Substitutions at the interface of a minibinder designed against Profilin-2

The target is Profilin-2.

Target sequence: MAGWQSYVDNLMCDGCCQEAAIVGYCDAKYVWAATAGGVFQSITPVEIDMIVGKDREGFFTNGLTLGAKKCSVIRDSLYVDGDCTMDIRTKSQGGEPTYNVAVGRAGRVLVFVMGKEGVHGGGLNKKAYSMAKYLRDSGF

Starting binder sequence: SNKYDKLSPKERKLVRTKLAHLMMYMQMLYRYLKEHKGENSEDVKETIEDRQKAIELTADKIQEILNQ

Backbone model:
């Protein structure tokens, strides 16, 4: 299906991200499109609920998972008008690198991007923000 | 000249929200450093870095709003 995958391809095209995804968080609460072979393709409804849930504090202490990958939450502005983003970092298990993740919230979908090693969170945040704003302005 | 006063009402509200978040992240870092004083594990180092990044990213967004 070329529809939603084209947005994932767009997020990936500058080479900064190792994976990206478009994820529904309303009635269609599952992954709509994702980079194959990564963790975002395996994001579950329970994991989506943790991202969009009312508790905006617990994940700073307890972390969260994305496709079963353990992550820490760096910054949360998901429900701040004019921002609608969240910054996340994968946890190191056994000395592997960590990767920055940004989440942008549109009206019905979330935009996820994971940077390659060494890619700063600020640029990923802007990428997630811009795509989420575009999708929101388009009705999603 | 006070750049804050030249912002729109929406932009001023966003800055105030981000200032409150900045204070929250500084408090989180302070409490974490006290609770983990003298600890050198990878998990502790990573958490400290995450709290520092939250402060940096929040401050950067405030600066962007003020400098537009």

All structures and effects described here are computed from models of the binding interface, not measured.

1. The first mutant carries Lys61→Arg and Glu64→Phe in the binder's second helix. In the starting design, which serves as the template, Lys61 forms a salt bridge with target Asp83, hydrogen-bonds to Asn125 and lies against the like-charged Arg75, while Glu64 pairs with target Lys126. Predicted affinity is essentially unchanged. Arg61 keeps the lysine's polar partners, whereas Phe64 finds no lasting contact, which suggests that the Lys126 salt bridge contributes little. Neither substitution is retained.

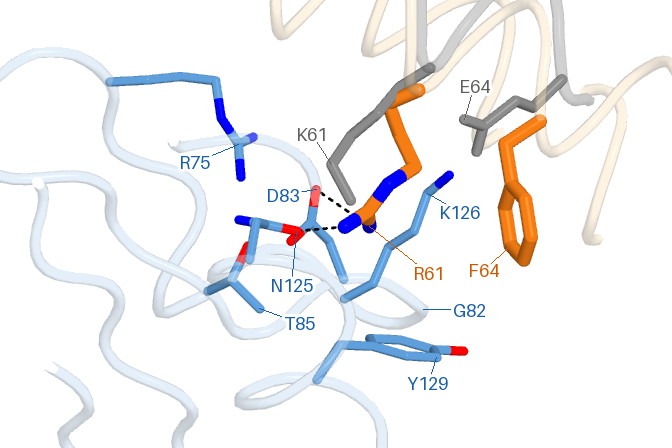
Lys61→Arg and Glu64→Phe near target Arg75, Asp83, Asn125 and Lys126, with old side chains in gray, new ones in orange and target residues in blue. The close-ups each come from a single predicted structure, whose polar contacts are dashed; some don't hold up in repeat predictions, and the text doesn't count them.

2. Asp50→Gln and Glu64→Lys replace two acids on the second helix. Asp50 hydrogen-bonds to target Ser72 and pairs with Arg89, and Glu64 pairs with target Lys126. The combination is predicted to impair binding severely. The binder cannot be placed reliably, so its new contacts are unknown. Removing negative charge near Arg89 and adding positive charge near Lys126 may both contribute.

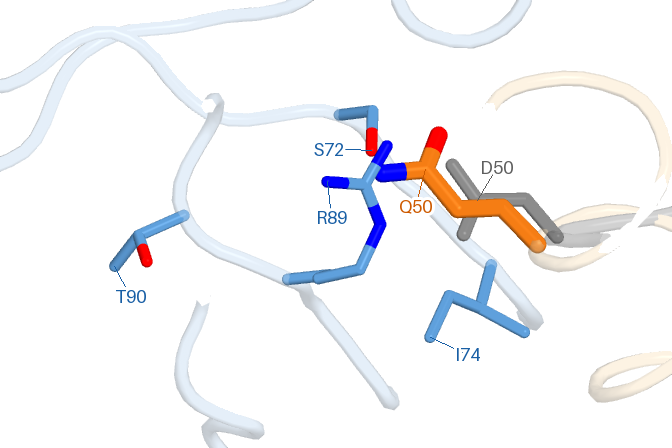
Asp50→Gln superimposed on the template's pose, with target Ser72, Ile74 and Arg89.

3. Glu64→Ala, made alone, shortens the side chain that pairs with target Lys126. Predicted binding stays about the same, and the template is kept. Ala64 makes no persistent contact, so this salt bridge appears dispensable, perhaps because water solvates the two charges about as well as they stabilize each other.

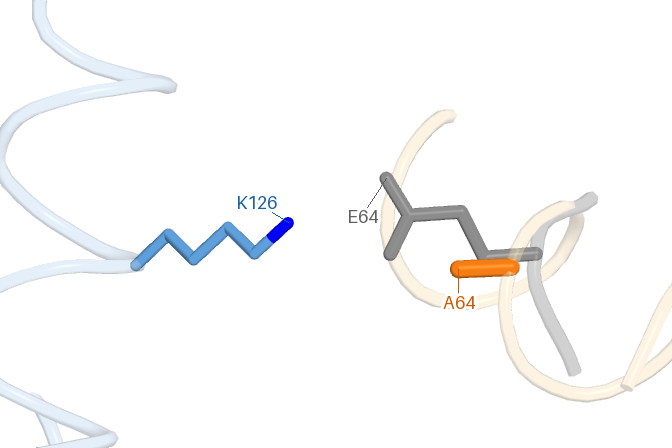
Glu64→Ala opposite target Lys126.

4. Met28→Arg changes a first-helix residue that rests on target Phe60, and Asp50→Val changes the partner of target Ser72 and Arg89. Predicted affinity is much lower. Arg28 still touches Phe60 and gains a salt bridge to target Glu57, while Val50 lies against target Ser72 and Ile74. These reasonable contacts do not readily explain the drop. The cost may lie in leaving Arg89 short of acidic partners, or in placing a charge against Phe60.

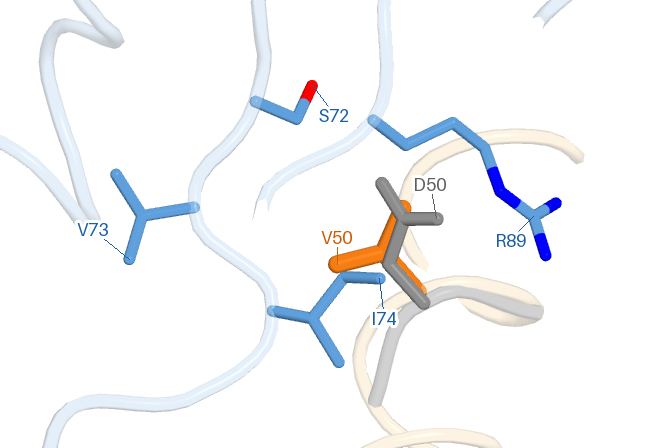
Asp50→Val beside target Ser72, Ile74 and Arg89.

5. Arg51→Ile and Ala54→Ser fall in the middle of the second helix, where Arg51 hydrogen-bonds to the backbone of target Phe60 and Ala54 sits against target Ile74. The pair is predicted to impair binding greatly, and no dependable arrangement of the complex emerges. An isoleucine side chain cannot donate a hydrogen bond, and serine brings a hydroxyl to a nonpolar contact, so either could be responsible.

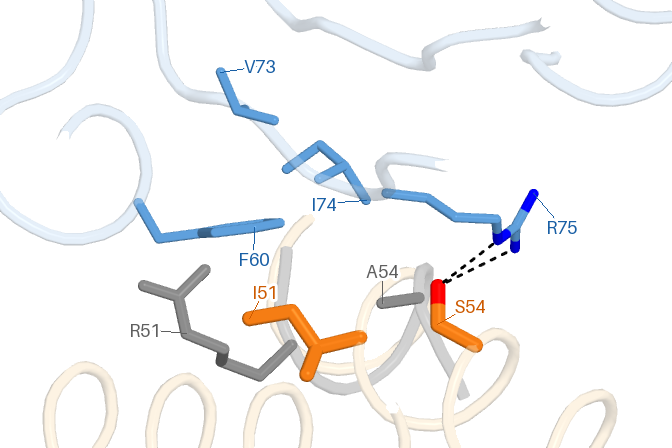
Arg51→Ile and Ala54→Ser with target Phe60, Val73, Ile74 and Arg75.

6. Ala54→Asp exchanges the methyl group facing target Ile74 for an acidic side chain. Predicted affinity falls sharply, and the binder's position becomes uncertain. Here the effect belongs to position 54 alone. A likely reason is that a carboxylate needs more room and must shed water to lie against a hydrophobic strand residue.

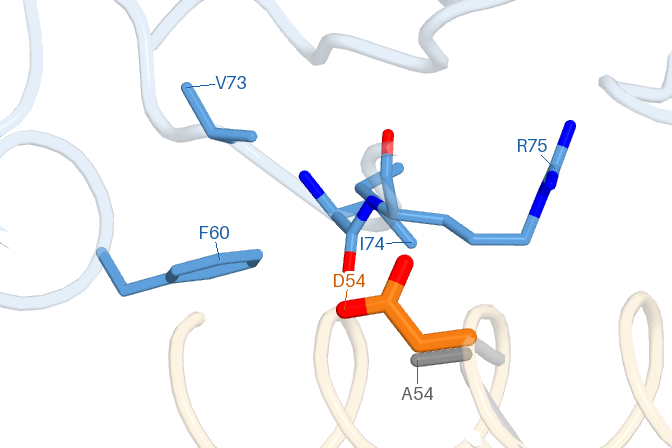
Ala54→Asp overlaid on the template's pose, near target Phe60, Ile74 and Arg75.

7. This mutant combines Glu46→Arg with Arg51→Tyr. In the template, Glu46 forms a salt bridge with target Arg89, and Arg51 reaches the backbone of target Phe60. Binding is predicted to be far weaker, with no well-defined complex. Arg46 may repel Arg89, and the rigid tyrosine may fail to reproduce the backbone hydrogen bond, but the two effects cannot be separated.

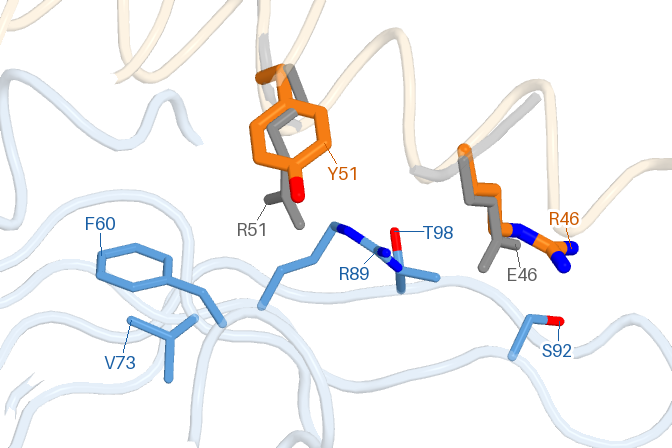
Glu46→Arg and Arg51→Tyr placed on the template's pose, with target Phe60, Arg89 and Ser92.

8. Leu14→Glu and Tyr25→Phe both lie in the first helix. Leu14 only grazes the target loop from Val80 to Gly82, whereas Tyr25 rests against target Phe60 and Arg75 and hydrogen-bonds to the backbone of Asp76. Together they are predicted to impair binding strongly, leaving the contacts unresolved. Phenylalanine lacks the hydroxyl for that bond, and Glu14 would approach a loop that already carries Asp81 and Asp83; either might be costly.

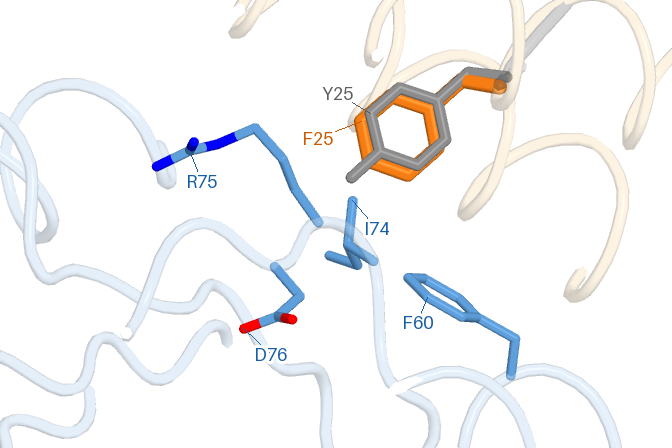
Tyr25→Phe superimposed on the template's pose, with target Phe60, Arg75 and Asp76.

9. Tyr25→Asn replaces the residue contacting target Phe60, Arg75 and Asp76, while Glu46→Ala removes an acid paired with target Arg89. Predicted affinity is far below the template's, and the model gives no trustworthy placement. Asparagine is probably too short to supply the tyrosine's packing or reach its hydrogen-bond partner, although the loss of Glu46 may also matter.

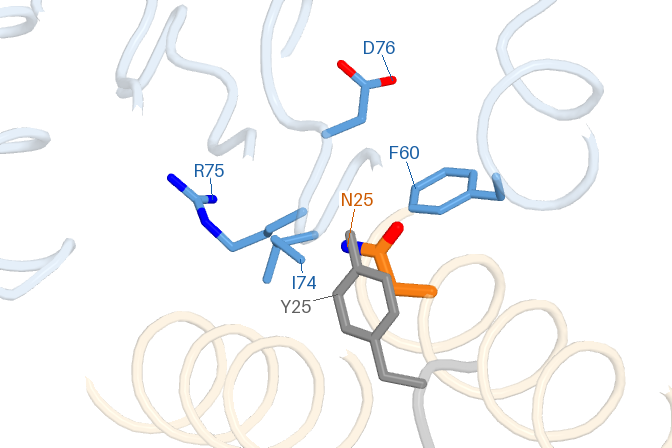
Tyr25→Asn near target Phe60, Ile74, Arg75 and Asp76.

10. Asp50→Gln, at the contact with target Ser72 and Arg89, is now paired with Ala54→Leu, at the contact with target Ile74. A large loss of affinity is predicted, and the binding geometry is undetermined. Leucine suits Ile74 chemically, but its bulk may hold the helix away from the strand. Glutamine also removes a charge near Arg89, so the cause is ambiguous.

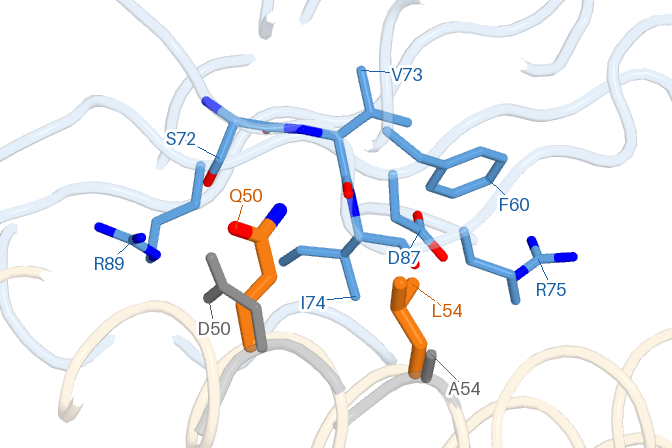
Asp50→Gln and Ala54→Leu overlaid on the template's pose, with target Ser72, Ile74 and Arg89.

11. Lys53→Asp reverses the charge of a second-helix residue that leans on target Ile74. The substitution is predicted to improve binding. Asp53 forms a salt bridge with target Arg89, which gives up its pairing with binder Glu46, and binder Leu14 and Lys18 settle against target Gly82 and Asp83, respectively. The gain plausibly comes from offering Arg89 an opposite charge in place of a like one. This mutant becomes the template.

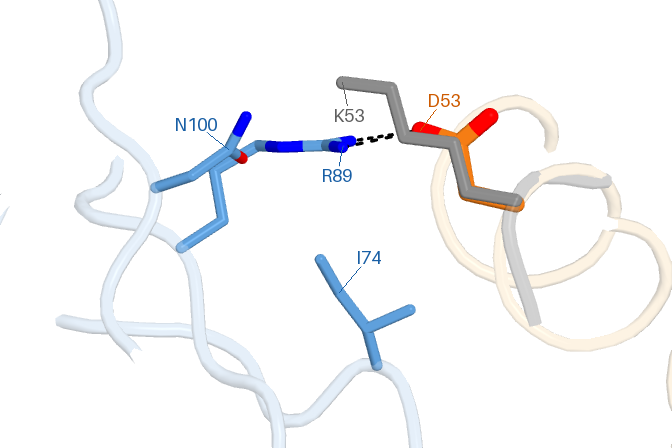
Lys53→Asp with target Ile74, Arg89 and Asn100.

12. Thr17→Val alters a first-helix contact with target Val80, and Arg51→Gln alters the hydrogen-bond donor to the target's Phe60 backbone. Relative to the new template, predicted affinity is much lower. Val17 still touches Val80, but Gln51 has no stable partner, and binder Lys61 loses its bonds to target Asp83 and Asn125. New contacts from binder Lys18 to target Ser77 and from binder Leu57 to target Arg75 do not compensate. Glutamine's shorter reach is the likelier cause, though it is not tested alone.

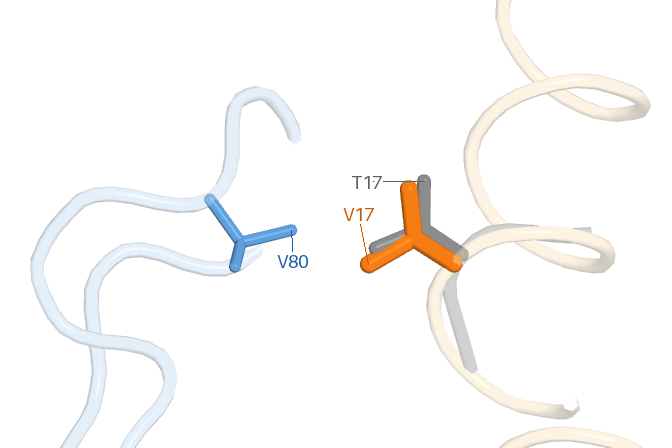
Thr17→Val beside target Val80.

13. Met24→Lys is combined with Asp50→Val. Met24, on the first helix, has no consistent contact with the target, while Asp50 bonds to target Ser72 and Arg89 and touches Ile74. Predicted affinity is higher, and both substitutions join Asp53 in the template. Lys24 forms a salt bridge with target Glu57, and Val50 fits against Ser72 and Ile74. The same valine accompanies a large predicted loss in mutant 4, possibly because Asp53 is not there to satisfy Arg89. The partner substitution also differs, however, and neither Lys24 nor Val50 can be credited individually.

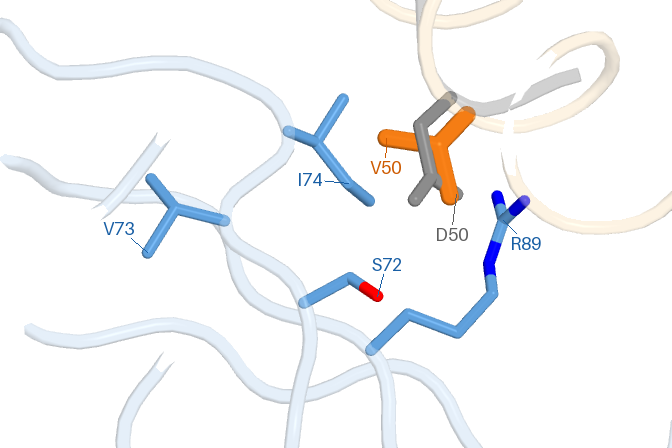
Asp50→Val with target Ser72, Val73, Ile74 and Arg89.

14. Ala54→Trp places an indole ring where a methyl group meets target Ile74. It is predicted to impair binding drastically, and the binder adopts no reliable orientation. Taken with the serine, aspartate and leucine mutants, this suggests a close approach to the target that requires a side chain both small and nonpolar.

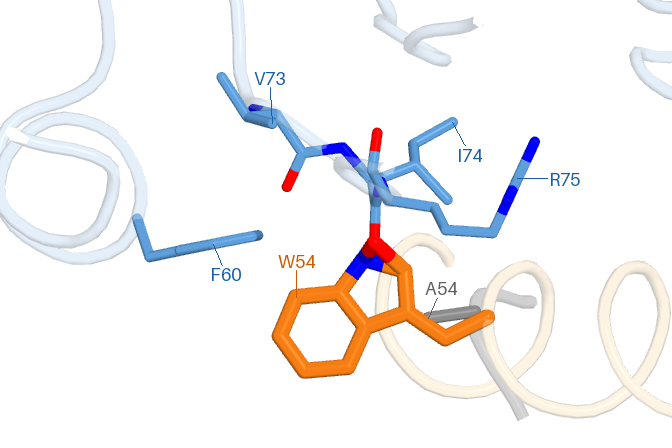
Ala54→Trp near target Phe60, Val73, Ile74 and Arg75.

15. Arg51→Trp replaces the residue bonded to the backbone of target Phe60, and Glu64→Ile replaces one that now only brushes target Lys126. Predicted affinity drops steeply, without an interpretable complex. Because position 64 tolerates alanine and phenylalanine in the starting design, the loss of the long, flexible Arg51 is the more probable explanation.

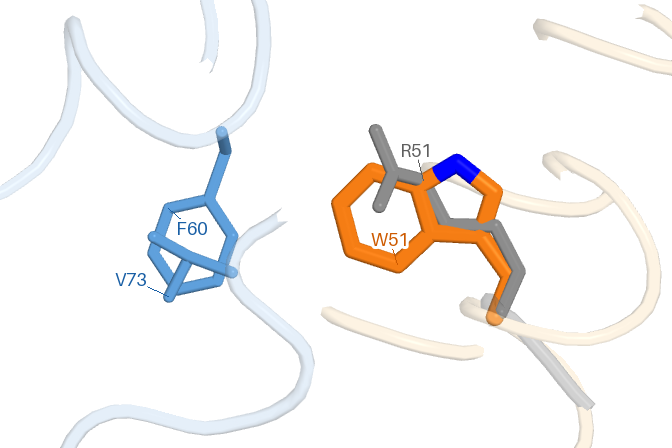
Arg51→Trp beside target Phe60 and Val73.

16. Glu46→Ala trims a side chain that, in this template, touches target Ser92 and hydrogen-bonds to its backbone. Predicted binding is little altered, and the template stands. Ala46 no longer engages the target, which implies that this loop contact adds little.

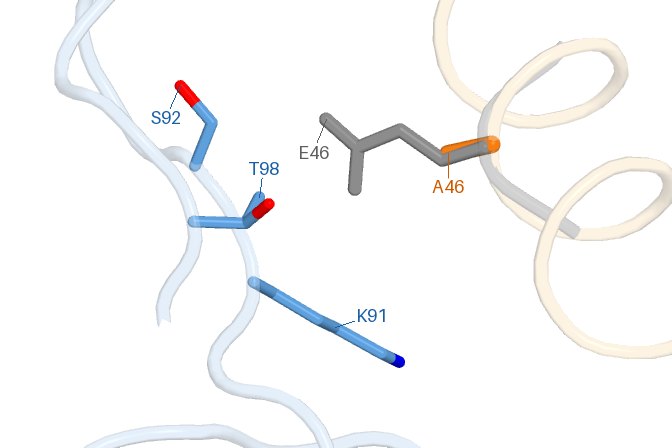
Glu46→Ala with target Lys91, Ser92 and Thr98.

The best design overall is mutant 13, which carries Met24→Lys, Asp50→Val and Lys53→Asp. Its interface is modelled with confidence, and its predicted affinity is much higher than that of the starting design.

Final binder sequence: SNKYDKLSPKERKLVRTKLAHLMKYMQMLYRYLKEHKGENSEDVKETIEVRQDAIELTADKIQEILNQ

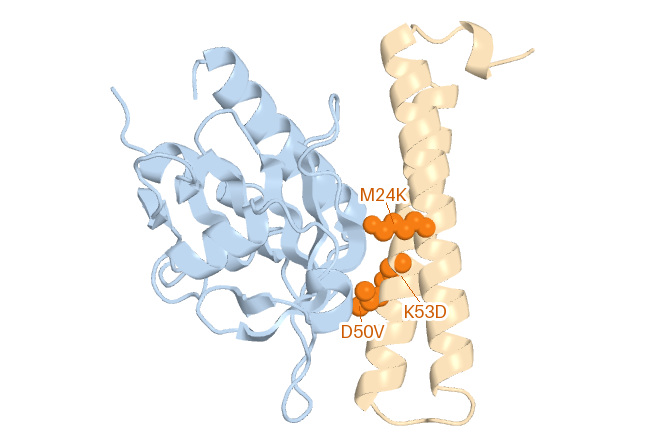
The final complex, with Profilin-2 in pale blue, the binder in pale orange and the side chains that differ from the start as orange spheres.

Against Profilin-2, the predictions favor close packing on target Phe60 and Ile74, flanked by complementary charges. On the binder, this means a small nonpolar Ala54 against Ile74, and Tyr25 and Met28 against Phe60, with Tyr25 and Arg51 hydrogen-bonding to the target backbone. Of these positions, only 54 is tested in isolation. The favored charges are an acid at position 53 for target Arg89 and a lysine at position 24 for target Glu57, the latter introduced together with a valine at position 50 that covers target Ser72 and Ile74.

The predictions disfavor bulk or polarity at binder position 54 and, less certainly, replacing Tyr25 or Arg51, or removing Asp50 without an acid at position 53. Binder Glu64 in the starting design and Glu46 in the final one can each become alanine with little predicted effect, so their polar contacts appear to be optional.